Q: What chemical problem does this site on the DUF2829 domain-containing protein pose for a nanobody?

A: It mixes aromatic and aliphatic side chains with charged ones. A binder has to cover the greasy surface without stranding polar groups that would otherwise be in water. Every structure and binding outcome here comes from computation, not measurement.

Q: The target sequence is: MNIRDAVREAERVGAKGIEREPYGLFIKPTNTTDCCIICTPWKKVPRWEPNYDDLASDDWYVVPEKGSDKNV

The starting nanobody is: QVQLQESGGGLVQAGDSLRLSCAASGRTEYIYIEGWFRQAPGKEREFVAGININYYFTHYADFVKGRFTISRDNVKNTVYLQMNSLKPEDTAVYYCAASKYRHDGNHYYYPMYWGQGTQVTVSS

How are they numbered, and how do they meet?

A: Numbering runs sequentially along each chain, without an antibody scheme. In the starting model, the binder's CDR2 lies against target Tyr23, Leu25 and Thr40. Framework, CDR1 and CDR3 residues surround target Trp42, and CDR3 also reaches target Glu19 and Glu21. Each design is compared with the baseline, the best one so far.

Q: State how Y55W, in CDR2, alters the predicted interaction.

A: It is greatly diminished. Binder Tyr55 packs against target Tyr23 and Leu25, whereas the tryptophan design has no reliable docking position. The larger ring may not fit. The starting design remains the baseline.

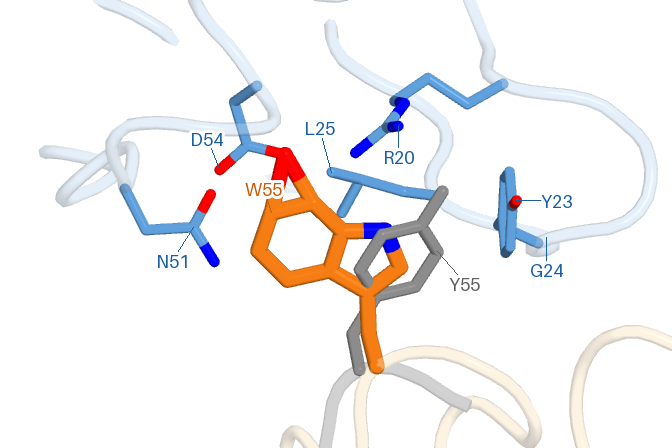
Y55W near target Tyr23 and Leu25, with the old side chain gray, the new one orange and target residues blue. In every panel, a dashed line is a polar contact in that particular model; the description keeps to bonds found in a majority of the models.

Q: Will the target be bound less tightly after N52F in CDR2 and M112T in CDR3?

A: No, far more tightly by prediction. Binder Asn52 only grazes target Tyr23 and Gly24, while Phe52 rests on target Thr40. Met112 leans on target Trp42, but Thr112 has no consistent partner. The binder shifts, bringing its Tyr56 against target Asn51 and losing contacts from Tyr101 and Tyr110 to target Glu19. The phenyl ring plausibly fills underused space, though the credit cannot be divided. Both mutations enter the baseline.

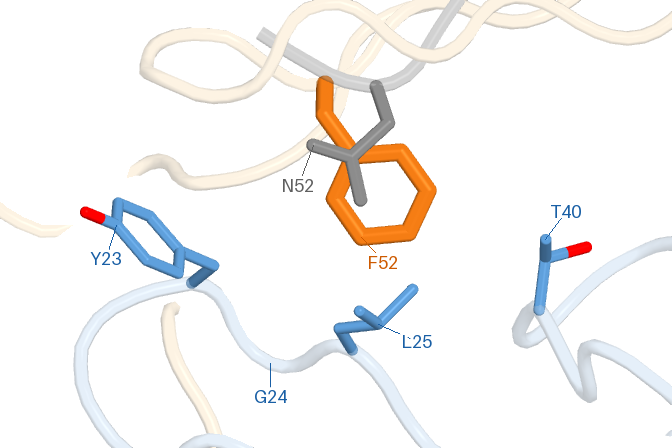
N52F beside target Tyr23, Gly24, Leu25 and Thr40.

Q: Any binding penalty from Y30F in CDR1 with N54Q in CDR2?

A: Yes, a large predicted penalty. Binder Tyr30 has no stable contact, and Asn54 just brushes target Tyr23, yet the mutant cannot be placed confidently. Such sparse contacts do not explain it. Both mutations are dropped.

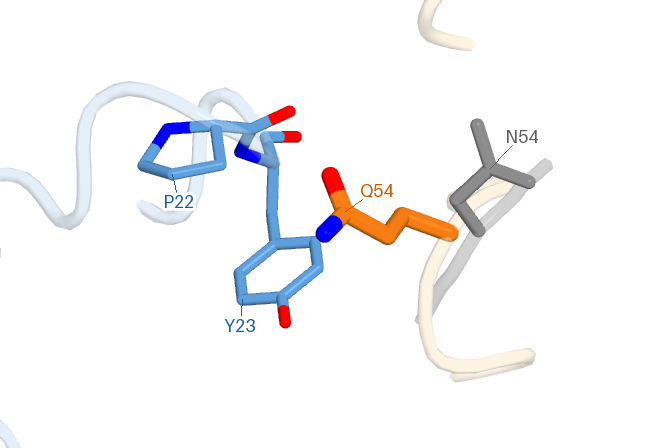
N54Q laid onto the earlier pose, near target Pro22 and Tyr23.

Q: Y110I, in CDR3: good idea or bad idea for binding?

A: Bad idea; predicted binding drops steeply. Binder Tyr110 hardly reaches target Trp42, but isoleucine leaves the docking uncertain. Perhaps the ring supports the loop's shape in a way a branched side chain cannot. Tyr110 stays.

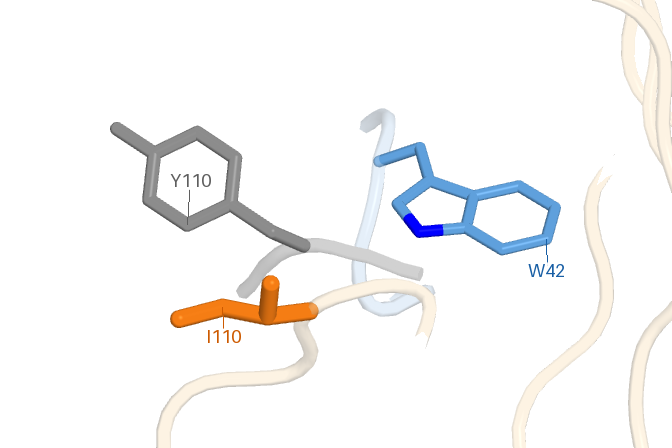
Y110I laid onto the earlier pose, near target Trp42.

Q: What verdict would you give Y55M in CDR2 with H103Y in CDR3?

A: Strongly unfavorable; modelled binding goes down. In the baseline, binder Tyr55 packs on target Tyr23, Leu25 and Asp54 and hydrogen-bonds to Asp54, while His103 lies against target Glu21. The mutant finds no dependable placement. Methionine has neither ring nor hydroxyl, which may matter, although H103Y could contribute. Neither is kept.

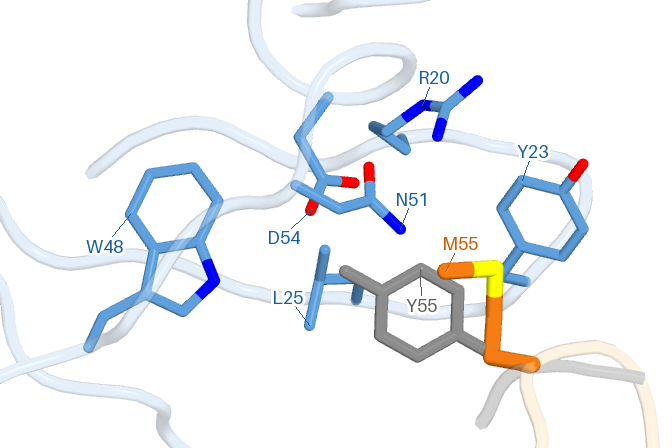
Y55M laid onto the earlier pose, among target Tyr23, Leu25, Trp48 and Asp54.

Q: I only have budget for variants that improve binding. Does Y32F with I33F, both in CDR1, qualify?

A: It doesn't; expected binding falls sharply. Binder Tyr32 sits on target Gly24, and Ile33 on target Pro41 and Trp42. No convincing complex emerges after the change. A bulkier residue 33 may crowd that patch, but the lost hydroxyl at 32 is not tested separately. The baseline stands.

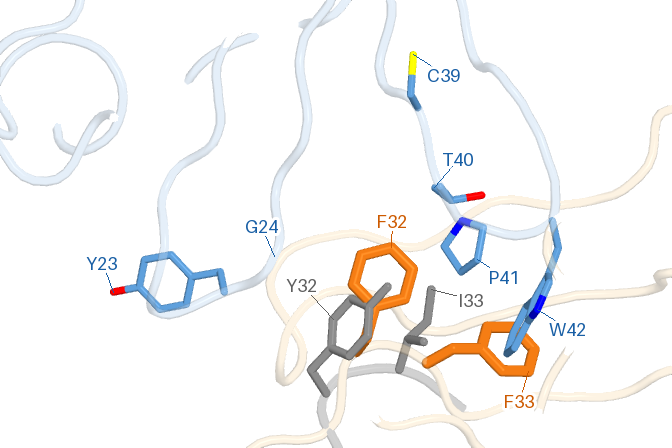
Y32F and I33F laid onto the earlier pose, near target Gly24, Pro41 and Trp42.

Q: State how Y108F, in CDR3, alters the predicted interaction.

A: It is much diminished. Binder Tyr108 has no regular target partner in the baseline, yet removing its hydroxyl leaves the pose unresolved. The contacts offer no explanation, and the mutation is discarded.

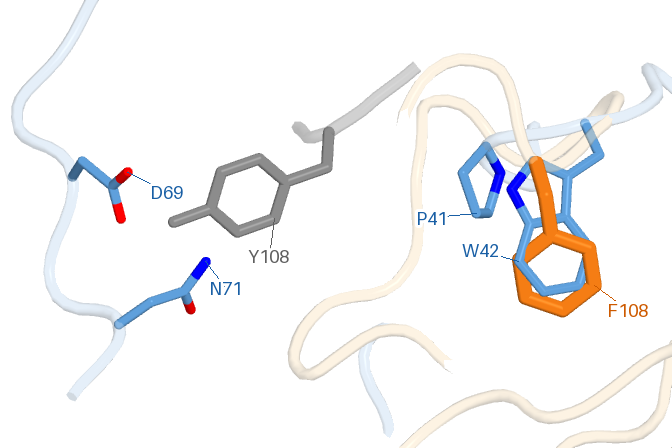
Y108F laid onto the earlier pose, near target Pro41, Trp42, Asp69 and Asn71.

Q: Will the target be bound less tightly after Y55I in CDR2 and Y108N in CDR3?

A: Yes, much less tightly in the model. Binder Ile55 keeps target Leu25 but gives up Tyr23 and Asp54, hydrogen bond included. Asn108 skims target Pro41, where tyrosine had no steady partner. As the binder moves, its Ser99 meets target Trp42 and its Arg102 forms a salt bridge with target Glu19, but Tyr32 and Tyr56 lose packing. Together with the tryptophan and methionine designs, this suggests that position 55 suits tyrosine's particular shape and hydroxyl. Neither mutation is kept.

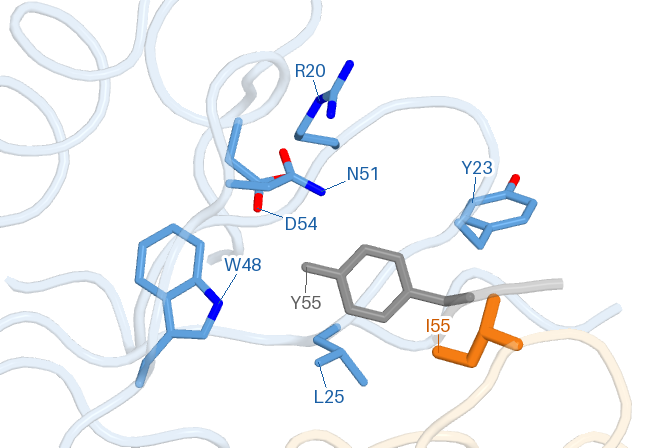
Y55I among target Tyr23, Leu25, Trp48 and Asp54.

Q: Any binding penalty from Y56F in CDR2 with R102W in CDR3?

A: Yes, a heavy computed penalty. Binder Tyr56 hydrogen-bonds to the backbone of target Glu49 and packs on Asn51, while Arg102 has no lasting contact. The mutant does not dock reliably. Phenylalanine cannot make that bond, and tryptophan swaps a charge for bulk, so either could be responsible. The baseline is unchanged.

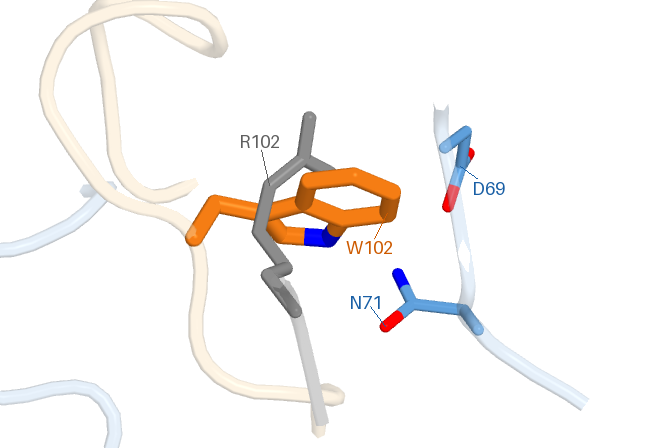
R102W laid onto the earlier pose, near target Asp69 and Asn71.

Q: Y101M with D104F, both in CDR3: good idea or bad idea?

A: Bad idea; predicted affinity plunges. Binder Tyr101 rests on target Glu21, and Asp104 has no consistent partner. The new design has no trustworthy pose. Making this loop greasier may be a poor match for the acidic surface nearby. Both mutations are set aside.

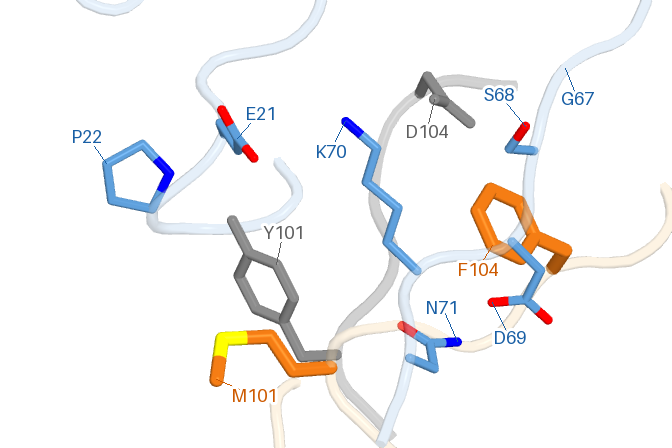
Y101M and D104F laid onto the earlier pose, near target Glu21, Pro22 and Asp69.

Q: What verdict would you give Y101S with N106R, also in CDR3?

A: Neutral; computed binding is about flat. Binder Ser101 loses the tyrosine's contact with target Glu21. Position 106 trades a glancing touch on target Asp69 for one on Pro64, and binder Tyr109 gains packing on target Phe26. Gains and losses may cancel, so Tyr101 looks replaceable in this setting. The baseline holds.

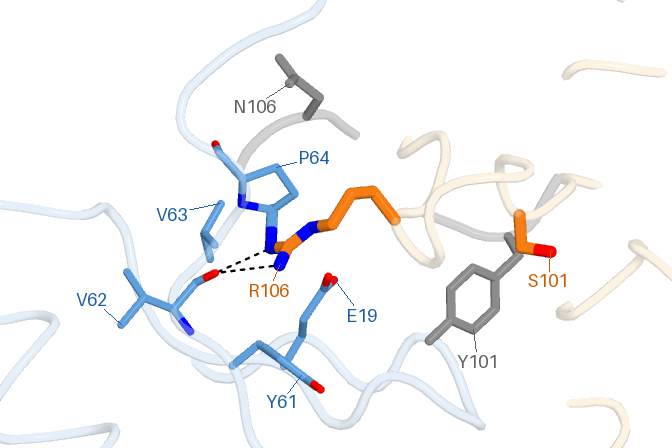
N106R and Y101S with the old binder laid onto the new pose, near target Glu19, Tyr61 and Pro64.

Q: On my budget for improvements only, does Y56P in CDR2 qualify?

A: It qualifies; predicted binding goes up. Binder Pro56 gives up the hydrogen bond to target Glu49 and only brushes Asn51, but the pose shifts and binder Tyr32 gains packing on target Tyr23. Proline restricts the backbone and may hold the loop in a useful shape. That bond is apparently dispensable, so its loss alone is a doubtful explanation for the Y56F design. Y56P joins the baseline.

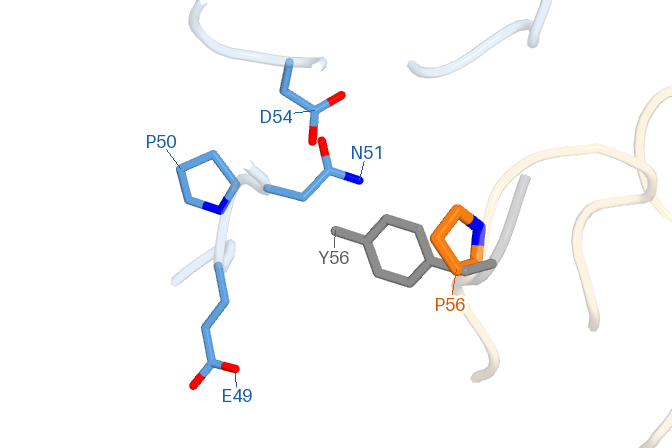
Y56P beside target Glu49, Pro50 and Asn51.

Q: State how Y110I, in CDR3, alters the predicted interaction on this baseline.

A: Again it is greatly diminished. Binder Tyr110 now has no steady target contact, yet isoleucine still leaves the placement uncertain. The repeat fits a structural role within the binder, though that remains an inference. Tyr110 is retained.

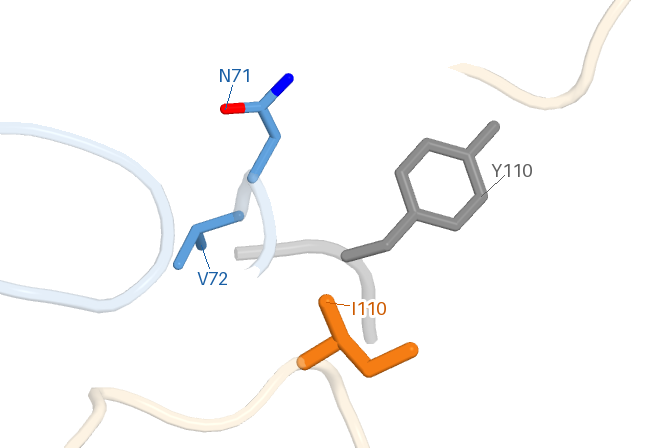
Y110I near target Asn71 and Val72.

Q: Will the target be bound less tightly after H103R and Y108R, both in CDR3?

A: No, it is expected to be bound more tightly. Binder His103 and Tyr108 pack on target Cys39 and Trp42, respectively. In the shifted pose, Arg103 lies along target Glu19, Glu21 and Tyr61 and forms a salt bridge with Glu21, while Arg108 forms one with Glu19. Binder Tyr101 also settles onto target Glu21, Pro22 and Gly24. Long, positive side chains plausibly suit these glutamates, offering a charge that the earlier replacements at 103 and 108 lack. Neither arginine is tested alone, and both enter the baseline.

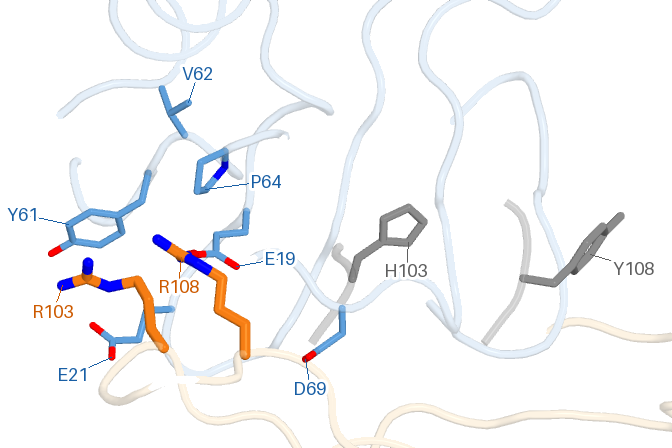
Y108R and H103R with the old binder laid onto the new pose, near target Glu19, Glu21 and Tyr61.

Q: Any binding penalty from F52H, in CDR2?

A: Yes, a severe predicted penalty. Binder Phe52 packs on target Leu25 and Thr40, whereas His52 hydrogen-bonds to the backbone of target Tyr23 and Gly24. The binder moves and gains contacts around target Arg20, Pro22 and Tyr23, but its Ile33, Phe37 and Phe47 lose packing on target Thr40, Trp42 and Lys43, respectively. As the asparagine comparison also hints, a nonpolar ring seems to serve better here than a polar group. Phe52 stays.

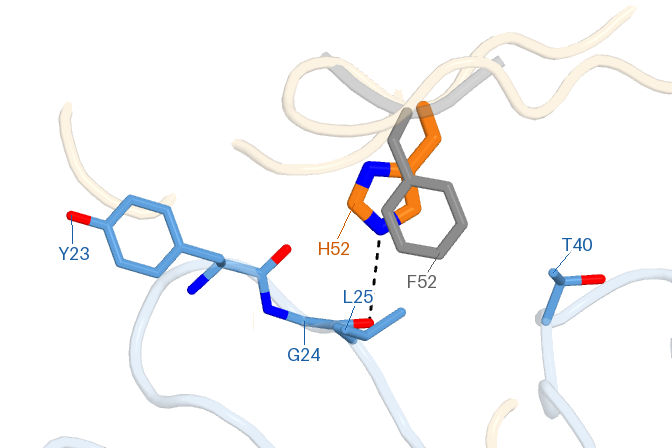
F52H beside target Tyr23, Gly24, Leu25 and Thr40.

Q: A98W with Y101T, both in CDR3: good idea or bad idea?

A: Bad idea; modelled binding falls a long way. Binder Ala98 grazes target Trp42, while Tyr101 now hydrogen-bonds to target Glu19 and covers Glu21, Pro22 and Gly24. The mutant has no credible pose. Tryptophan may crowd the site, and threonine lacks tyrosine's reach. Since an earlier baseline tolerates the serine design, losing Tyr101 may not be the whole cause. Neither mutation is kept.

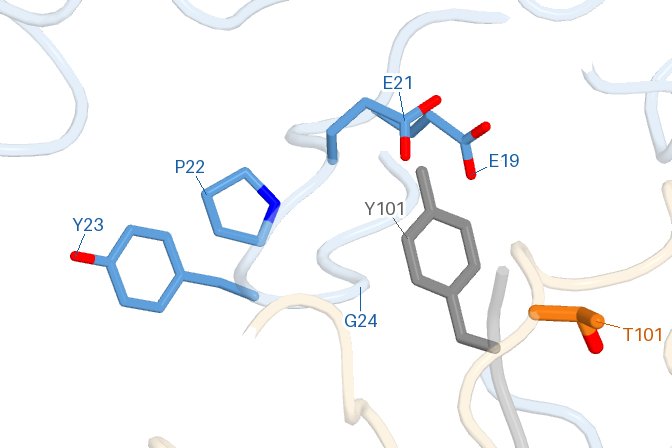
Y101T near target Glu19, Glu21, Pro22 and Gly24.

Q: Which design is best overall?

A: The one carrying N52F, Y56P, H103R, Y108R and M112T. It is predicted to bind far better than the start, with a confidently modelled interface.

Its sequence is: QVQLQESGGGLVQAGDSLRLSCAASGRTEYIYIEGWFRQAPGKEREFVAGIFINYPFTHYADFVKGRFTISRDNVKNTVYLQMNSLKPEDTAVYYCAASKYRRDGNHRYYPTYWGQGTQVTVSS

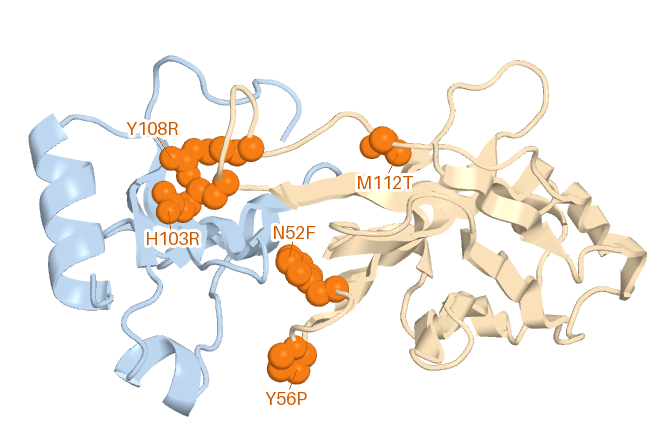
The final complex, with the target pale blue, the binder pale orange and side chains that differ from the start as orange spheres.

Q: What does this target want from a binder?

A: The predictions favor nonpolar packing flanked by matched charges. Binder Ile33, Phe37, Phe47 and Ala97 enclose target Trp42, to which Thr112 hydrogen-bonds in the final model. Position 52 favors a nonpolar ring against target Leu25 and Thr40. Position 55 favors tyrosine, packing on target Tyr23 and Leu25 and hydrogen-bonding to Trp48 and Asp54, with proline next to it at 56.

For target Glu19 and Glu21, the models favor arginines at binder 103 and 108, with Tyr101 and Tyr109 hydrogen-bonding to Glu19. Binder His59 bonds to target Thr40, and Asp62 pairs with target Lys43, though neither is varied.

The predictions argue against a polar residue at 52, replacing Tyr55, and isoleucine at 110, despite how little Tyr110 touches the target. Extra bulk at 33 or 98 is also suspect, though seen only in paired mutations.